# Shaping a minibinder against an archaeal Roadblock domain

Our target was a Roadblock/LAMTOR2 domain-containing protein from a Candidatus Lokiarchaeota archaeon.

The target sequence: MSDIKAIIEELSIDALESNTKIAAVAVISDSGTIIHQSENFDLMNQGDIILNVFKGDTSFELNNFNYTVIESSSEAIIAKSDSGMGYIIITKFQGGLLVVYAMPGADPELVLSFLKKYSPKLDNEL

The starting binder, 92 residues long: EEEESEEERERRKRRIAERIVRRNPRFVREYGGDFLEAESAREALAVVDRIIERELERDGEADEERVNFLLQIVFAFYLSREPAIEALRRFQ

Modelled complex:
């Protein structure tokens, strides 16, 4: 738990220093338990919604915004807000999912590349 | 993962907040005061939600640069509230 918090703090610092436009972050276990979330990214115990996206859902609602999955693989999901209010980008690690919100105008492939630097650090931390 | 002292990390957080503010003098002048009473990132987000909601009602859409500034401030509050408040007060 403390190692996860430290990893996410460093990710958040690096994100704000970068051009990714990441503005919120969460970590969810394979069971849908919210391990960590930034206070501005209140998932309200809706971790199952995020898990279901990896299981094949092509759209979802989160925090009153509708998202459509525009890219999906076994390791990553890119979902775009239907209203142009940004992206939800999810990467898989051993034990769970790393989830970020990226602001409007973000390059989702850049965000995904950035997250790949952190996903391996989360392996074995849950 | 790289070793960084607690003091180096705090300096980075302060520099980040100051950079966001310095790059957006118009938005700081317009909205900075609205954040000074926010005690958390959740409260800062509530401020942002009200601003964006009003803009959407008035104009039918929200300006991307404004939205990005507002959401960056909220994330800076999550990272560390005090440097964000300090920067907003100093560059108002």
């Amino acid at each position: 738990m403390s190692d996860i918090k430290a990893i996410i703090e460093e990710l958040s610092i690096d994100a704000l220093e970068s051009n990714t436009k990441i503005a919120a972050v969460a970590v969810i276990s394979d069971s849908g338990t919210i391990i960590h979330q930034s206070e501005n990214f209140d998932l309200m115990n809706q971790g199952d919604i995020i898990l279901n996206v990896f299981k094949g859902d092509t759209s979802f609602e989160l925090n009153n915004f509708n998202y459509t999955v525009i890219e999906s693989s076994s390791e990553a999901i890119i979902a775009k807000s239907d209203s142009g209010m940004g992206y939800i980008i999810i990467t898989k690690f051993q034990g769970g999912l790393l989830v970020v919100y990226a602001m409007p105008g973000a390059d989702p492939e850049l965000v995904l590349s950035f997250l790949k630097k952190y996903s391996p650090k989360l392996d074995n931390e849950l | 993962e790289e070793e960084e002292s607690e003091e180096e990390r705090e300096r980075r957080k302060r520099r980040i907040a100051e950079r966001i503010v310095r790059r957006n003098p118009r938005f700081v002048r317009e909205y900075g005061g609205d954040f000074l009473e926010a005690e958390s990132a959740r409260e800062a987000l509530a401020v942002v939600d009200r601003i964006i909601e009003r803009e959407l009602e008035r104009d039918g859409e929200a300006d991307e640069e404004r939205v990005n500034f507002l959401l960056q401030i909220v994330f800076a509050f999550y990272l560390s509230r005090e440097p964000a408040i300090e920067a907003l007060r100093r560059f108002q």

The site joined an acidic target helix, running through E9, I13, L16 and E17, to a hydrophobic patch around I22, V25, Y101 and M103. Nearby loops presented E39, N40 and D42 in one place and K21, M85 and P104 in another. The binder met this surface with its first, third and fourth helices.

Every structure and outcome you will see was a model's prediction, and none was tested at the bench. Each mutant was built on the best design so far, the reference, and compared with it.

## 1. A41L, I52P and E64D

After A41L, I52P and E64D, predicted affinity was far lower. In the reference, binder A41 lay against target E39, I52 grazed target M85, and E64 formed a salt bridge with target K21. The mutant could not be placed reliably on the target. A proline might well have disrupted the third helix, but we could not single out any substitution.

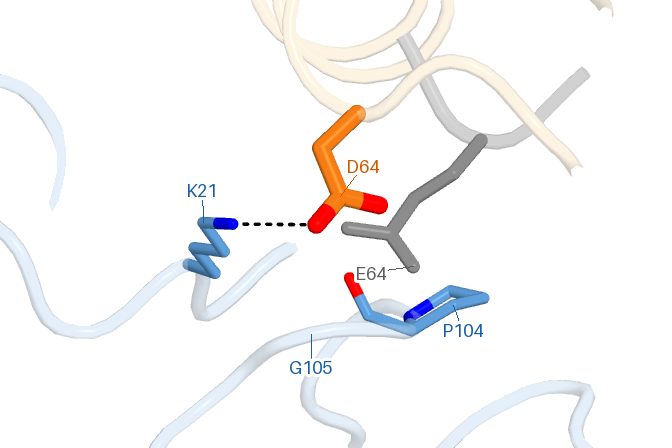
E64D is shown near target K21, P104 and G105, with the old side chain gray, the new one orange and target residues blue. The close-ups each come from a single predicted structure, whose polar contacts are dashed; only those that persist from model to model count as bonds in the text.

## 2. L71Q

Put simply, L71Q made the binder stick far less tightly in the model. The leucine, on the fourth helix, had rested on target Y101 and M103. Glutamine kept M103 but moved toward target K21 and I22, hydrogen-bonding to the I22 backbone. Distant contacts changed too, with binder R9 leaving the target helix, so the cost may have come from a shift of the whole binder.

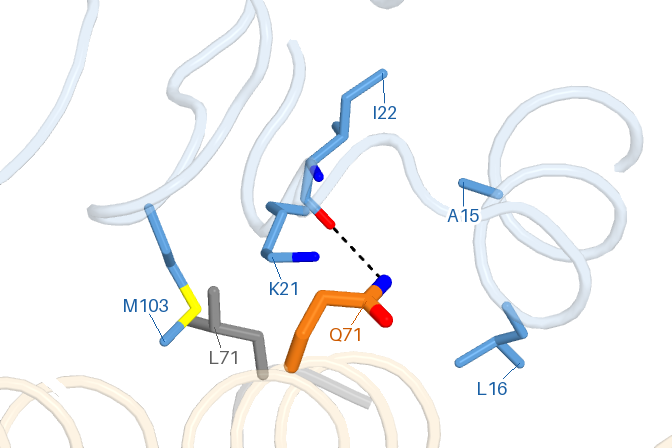
L71Q is shown near target K21, I22 and M103, with the old binder laid onto the new pose.

## 3. Y78K

Our note on Y78K read: probably a much worse binder. The tyrosine, further along the fourth helix, had touched target V25 and S38 and hydrogen-bonded to H36. With lysine, no trustworthy arrangement of the complex emerged. Perhaps a long, charged side chain fitted this partly hydrophobic spot poorly.

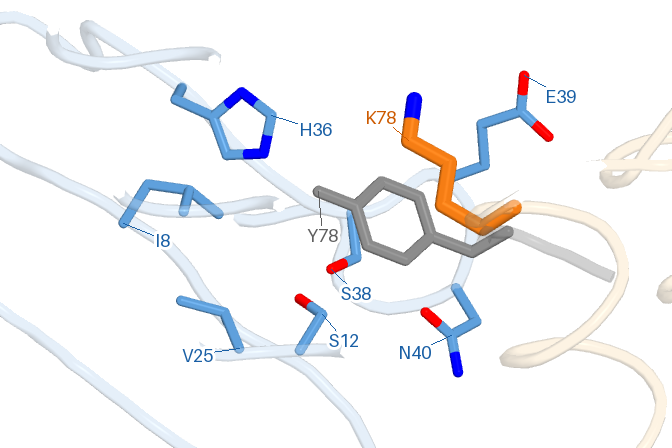
Y78K is shown near target V25, H36 and S38.

## 4. Y78S

As for Y78S, it was predicted to bind more tightly, and it became the reference. Serine gave up the tyrosine's partners, settling against target E39 and N40 and hydrogen-bonding to N40. So the ring was dispensable, and a small hydroxyl side chain apparently suited this polar loop.

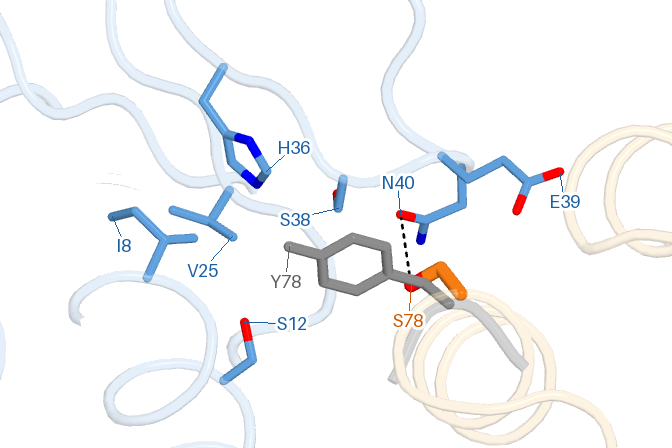
Y78S is shown near target V25, H36, E39 and N40.

## 5. A41G

After A41G, computed affinity was about the same, and the reference stayed. Glycine lost the alanine's packing against target E39 but preserved the backbone hydrogen bond to it. That suggested the methyl group on the binder's third helix contributed little.

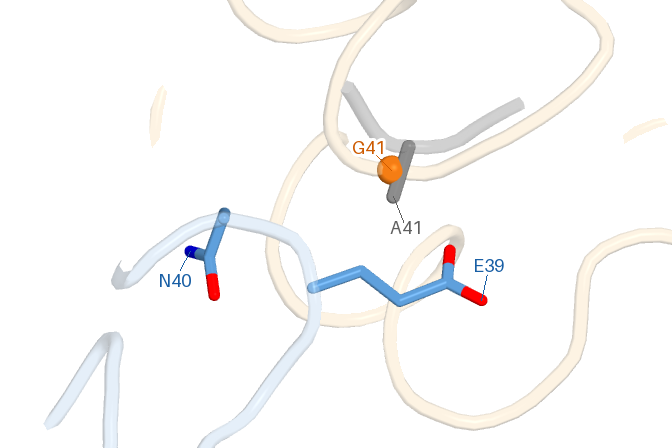
A41G is shown beside target E39 and N40.

## 6. R9L, R12Q and I16V

In short, R9L, R12Q and I16V left the binder's modelled grip much as before, and were not kept. All lay on the first helix. Binder L9 and Q12 still touched target I13, but the arginines' salt bridges to target E9, D14 and E17 vanished. Binder V16 held target L16 and E17 while losing I13. Those exposed charge pairs seemed replaceable, at least in this combination.

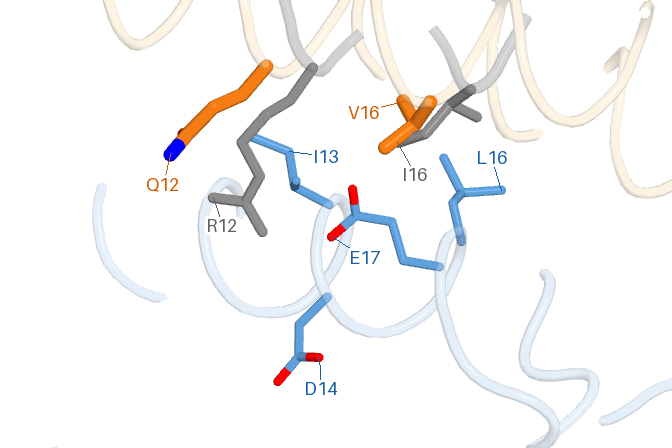
I16V and R12Q are shown facing target I13, D14, L16 and E17.

## 7. V74H

We marked V74H as probably a worse binder. Histidine touched target N40 from the fourth helix, just as valine had, but binder A41 lost its packing and backbone hydrogen bond with target E39. The larger ring may have nudged the binder away from that loop.

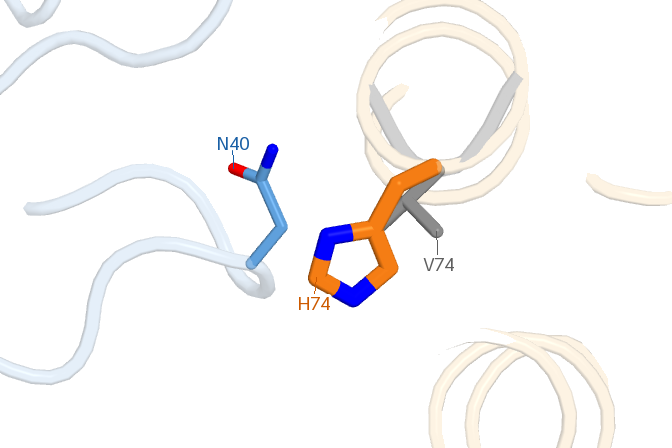
V74H is shown beside target N40.

## 8. E1D, R12F and V67I

Regarding E1D, R12F and V67I, the prediction was much looser binding. Binder residue 1 lost only a glancing contact, and I67 touched target M85 and P104 as valine had. Binder F12 kept target I13 but could not pair with D14 or E17, and binder S78 lost its hydrogen bond to target N40. A ring beside those acids was a plausible suspect, though this mutant did not isolate it.

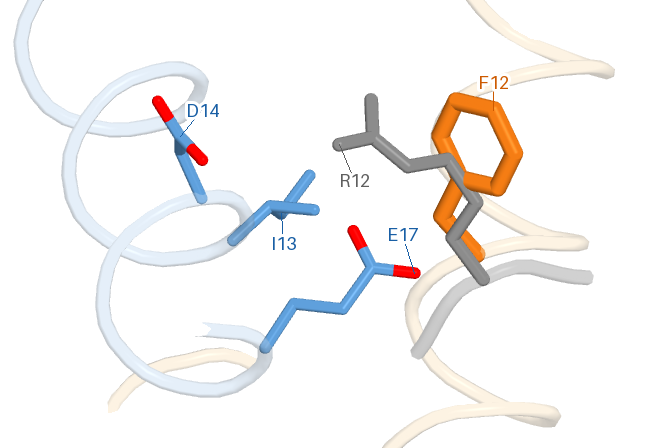
R12F is shown facing target I13, D14 and E17.

## 9. K13Y, A41S and L45Y

After K13Y, A41S and L45Y, expected affinity fell steeply. Binder Y13 replaced a salt bridge to target E9 with a hydrogen bond. Binder Y45 kept target N40 and added a hydrogen bond to E39, while S41 lost the backbone bond to that glutamate. New hydrogen bonds, then, did not guarantee improvement. Crowding at the loop was possible, but the blame could not be divided.

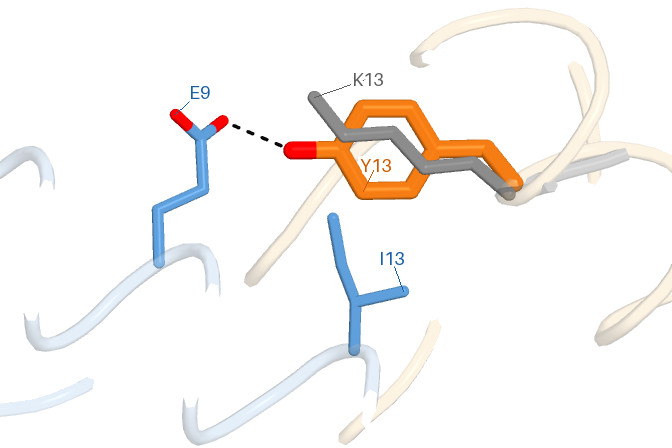
K13Y is shown beside target E9 and I13.

## 10. E1D

Simply put, E1D left the binder sticking about as before in the model, and the reference stood. The terminal glutamate had only brushed target E10 and K121, and aspartate made no lasting contact. This made E1D an unlikely cause of mutant 8's decline.

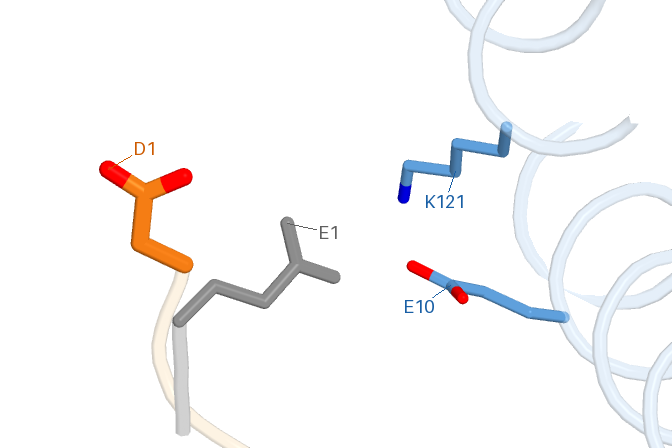
E1D is shown with target E10 and K121.

## 11. E64L

The verdict on E64L was a probably weaker binder. Leucine, early in the fourth helix, still touched target P104 but could not form the salt bridge with target K21. Neighboring binder V67 also came away from target M85 and P104. The acid may have helped hold this end of the helix in place.

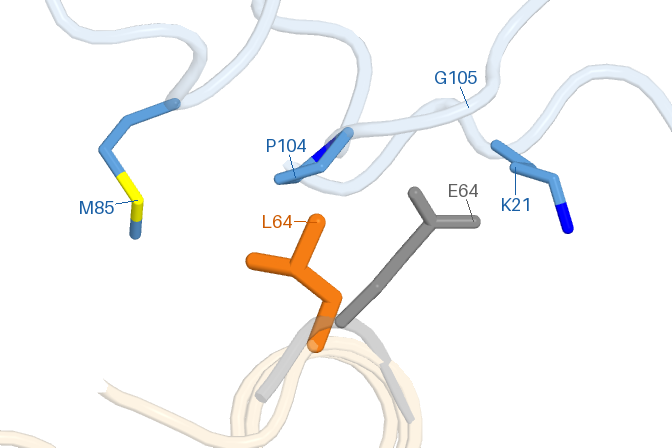
E64L is shown near target K21, M85 and P104.

## 12. R12Y

As for R12Y, it was predicted to bind more loosely. Like phenylalanine, tyrosine kept target I13 and forfeited the salt bridges to D14 and E17, and binder A41 also lost its hydrogen bond to target E39. Recall that glutamine had dropped the same bridges harmlessly in mutant 6. Aromatic bulk might therefore have mattered more than the missing charge.

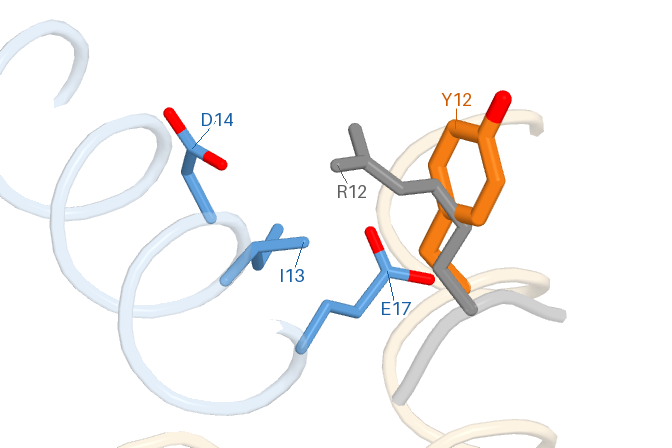
R12Y is shown facing target I13, D14 and E17.

## 13. L45Q, D63P and L71Q

After L45Q, D63P and L71Q, predicted affinity was higher, and this became the reference. Binder Q45 added a hydrogen bond to target N40, which leucine had merely touched. Loop position 63 made no stable target contact as either residue. Binder Q71 stayed on target Y101 and M103 this time, while binder I52 gained target F65, and L56 and A62 gained M85.

Notice that L71Q alone had fared very badly on the starting design. Here it had S78 and new companions, so context evidently mattered. Proline may have stiffened the loop before the fourth helix, but no substitution earned individual credit.

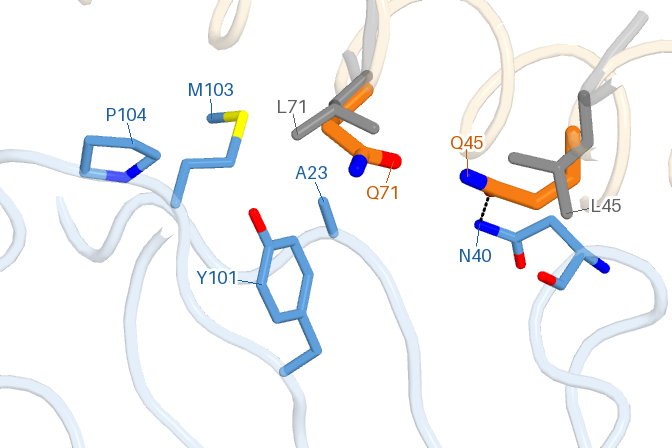
L71Q and L45Q are shown near target N40, Y101 and M103.

## 14. A41G, V67I and N68H

Put simply, A41G, V67I and N68H left modelled binding about level, and we kept the reference. Binder G41 retained its backbone bond to target E39, and I67 retained target M85 and P104. Binder H68 preserved the asparagine's contacts and reached target K21. The newly gained packing of binder I52, L56 and A62 disappeared, so gains and losses may have balanced.

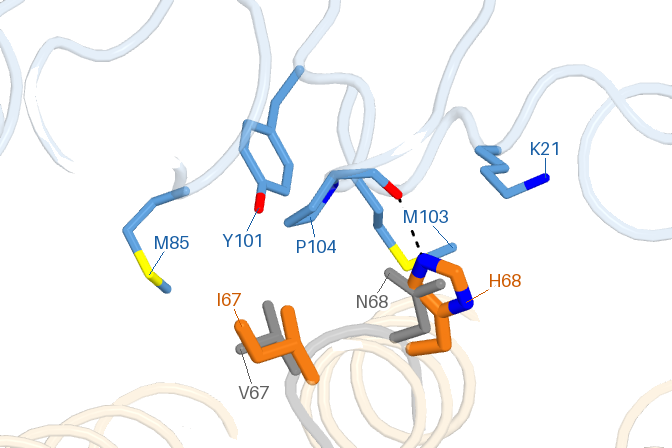
V67I and N68H are shown near target K21, M85, M103 and P104.

## 15. N68H

We noted N68H alone as a probably neutral change, and left it out. Like asparagine, histidine touched target M103 and hydrogen-bonded to the P104 backbone from the fourth helix. It also contacted target K21, whose salt bridge with binder E64 disappeared. That bridge was apparently expendable here, so its loss may not fully explain mutant 11.

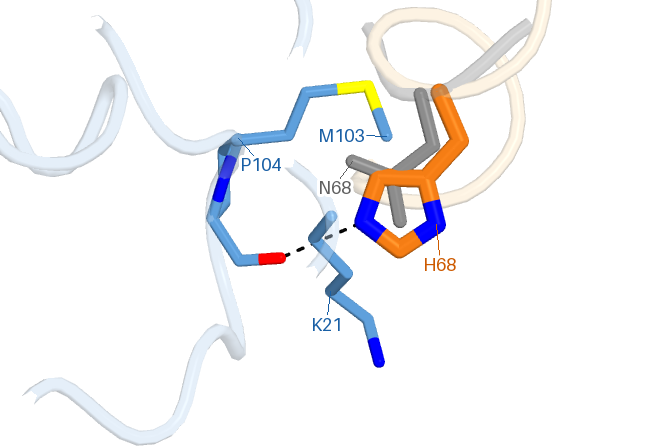
N68H is shown near target K21, M103 and P104.

## 16. I85V

Regarding I85V, predicted binding roughly matched the reference, which stayed. This position on the binder's fifth helix had no persistent target contact before or after, so trimming a methyl group presumably changed little.

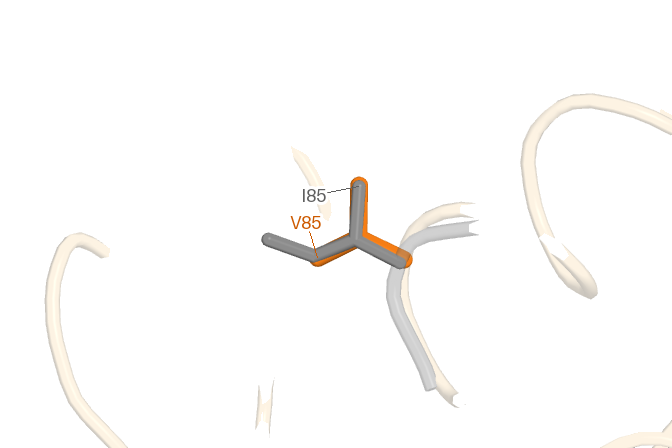
I85V is shown, with no target residue close enough to be drawn.

## 17. R42D, Q45H and S78E

After R42D, Q45H and S78E, computed affinity was far lower. Binder R42 had formed a salt bridge with target D42, whereas the aspartate sat near the like charge of target E39. Binder H45 lost the hydrogen bond to target N40, and E78 left N40 for S38 and E39, bonding to the E39 backbone. Adding acids beside an acidic loop probably caused repulsion, though the individual effects remained unresolved.

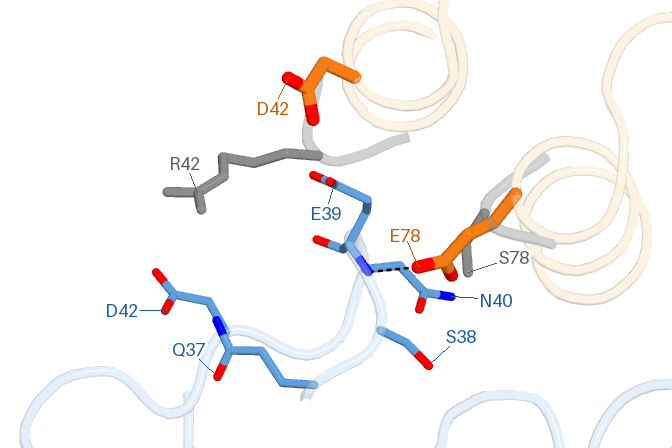
S78E and R42D are shown near target S38, E39, N40 and D42.

## What the target wanted

The best design was mutant 13, carrying Y78S, L45Q, D63P and L71Q. It had a confidently modelled interface and was predicted to bind better than the starting design.

Its sequence: EEEESEEERERRKRRIAERIVRRNPRFVREYGGDFLEAESAREAQAVVDRIIERELERDGEAPEERVNFLQQIVFAFSLSREPAIEALRRFQ

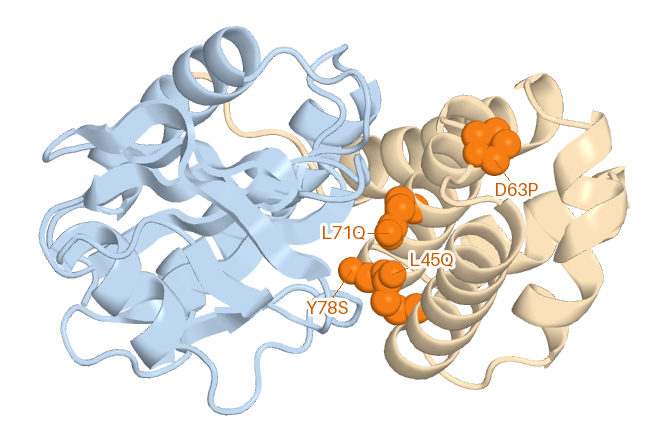
The whole final complex is shown with the target pale blue, the binder pale orange and side chains that differ from the start as orange spheres.

The predictions favored a hydrophobic center with polar edges. Binder F75 lay across target L16 and I22 through V25, binder I16 and L79 covered target I13, and binder I52, L56 and V67 gathered around target M85. Of these, F75, L56 and L79 were never varied, so their importance was inferred from structure alone.

Facing the target's E39–D42 loop, the favored binder had a small residue at 41, arginine at 42, glutamine at 45, valine at 74 and serine at 78. Near target K21, M103 and P104, glutamate beat leucine at binder position 64, either asparagine or histidine served at 68, and glutamine at 71 depended on its context. Binder R9, R12 and K13 complemented the acidic helix, although the arginines could be replaced in one combination.

The predictions argued against aromatic rings at binder position 12, histidine at 74 and lysine at 78. More tentatively, since these came only in combinations, they argued against proline within the third helix and against bulky or acidic residues crowding target E39.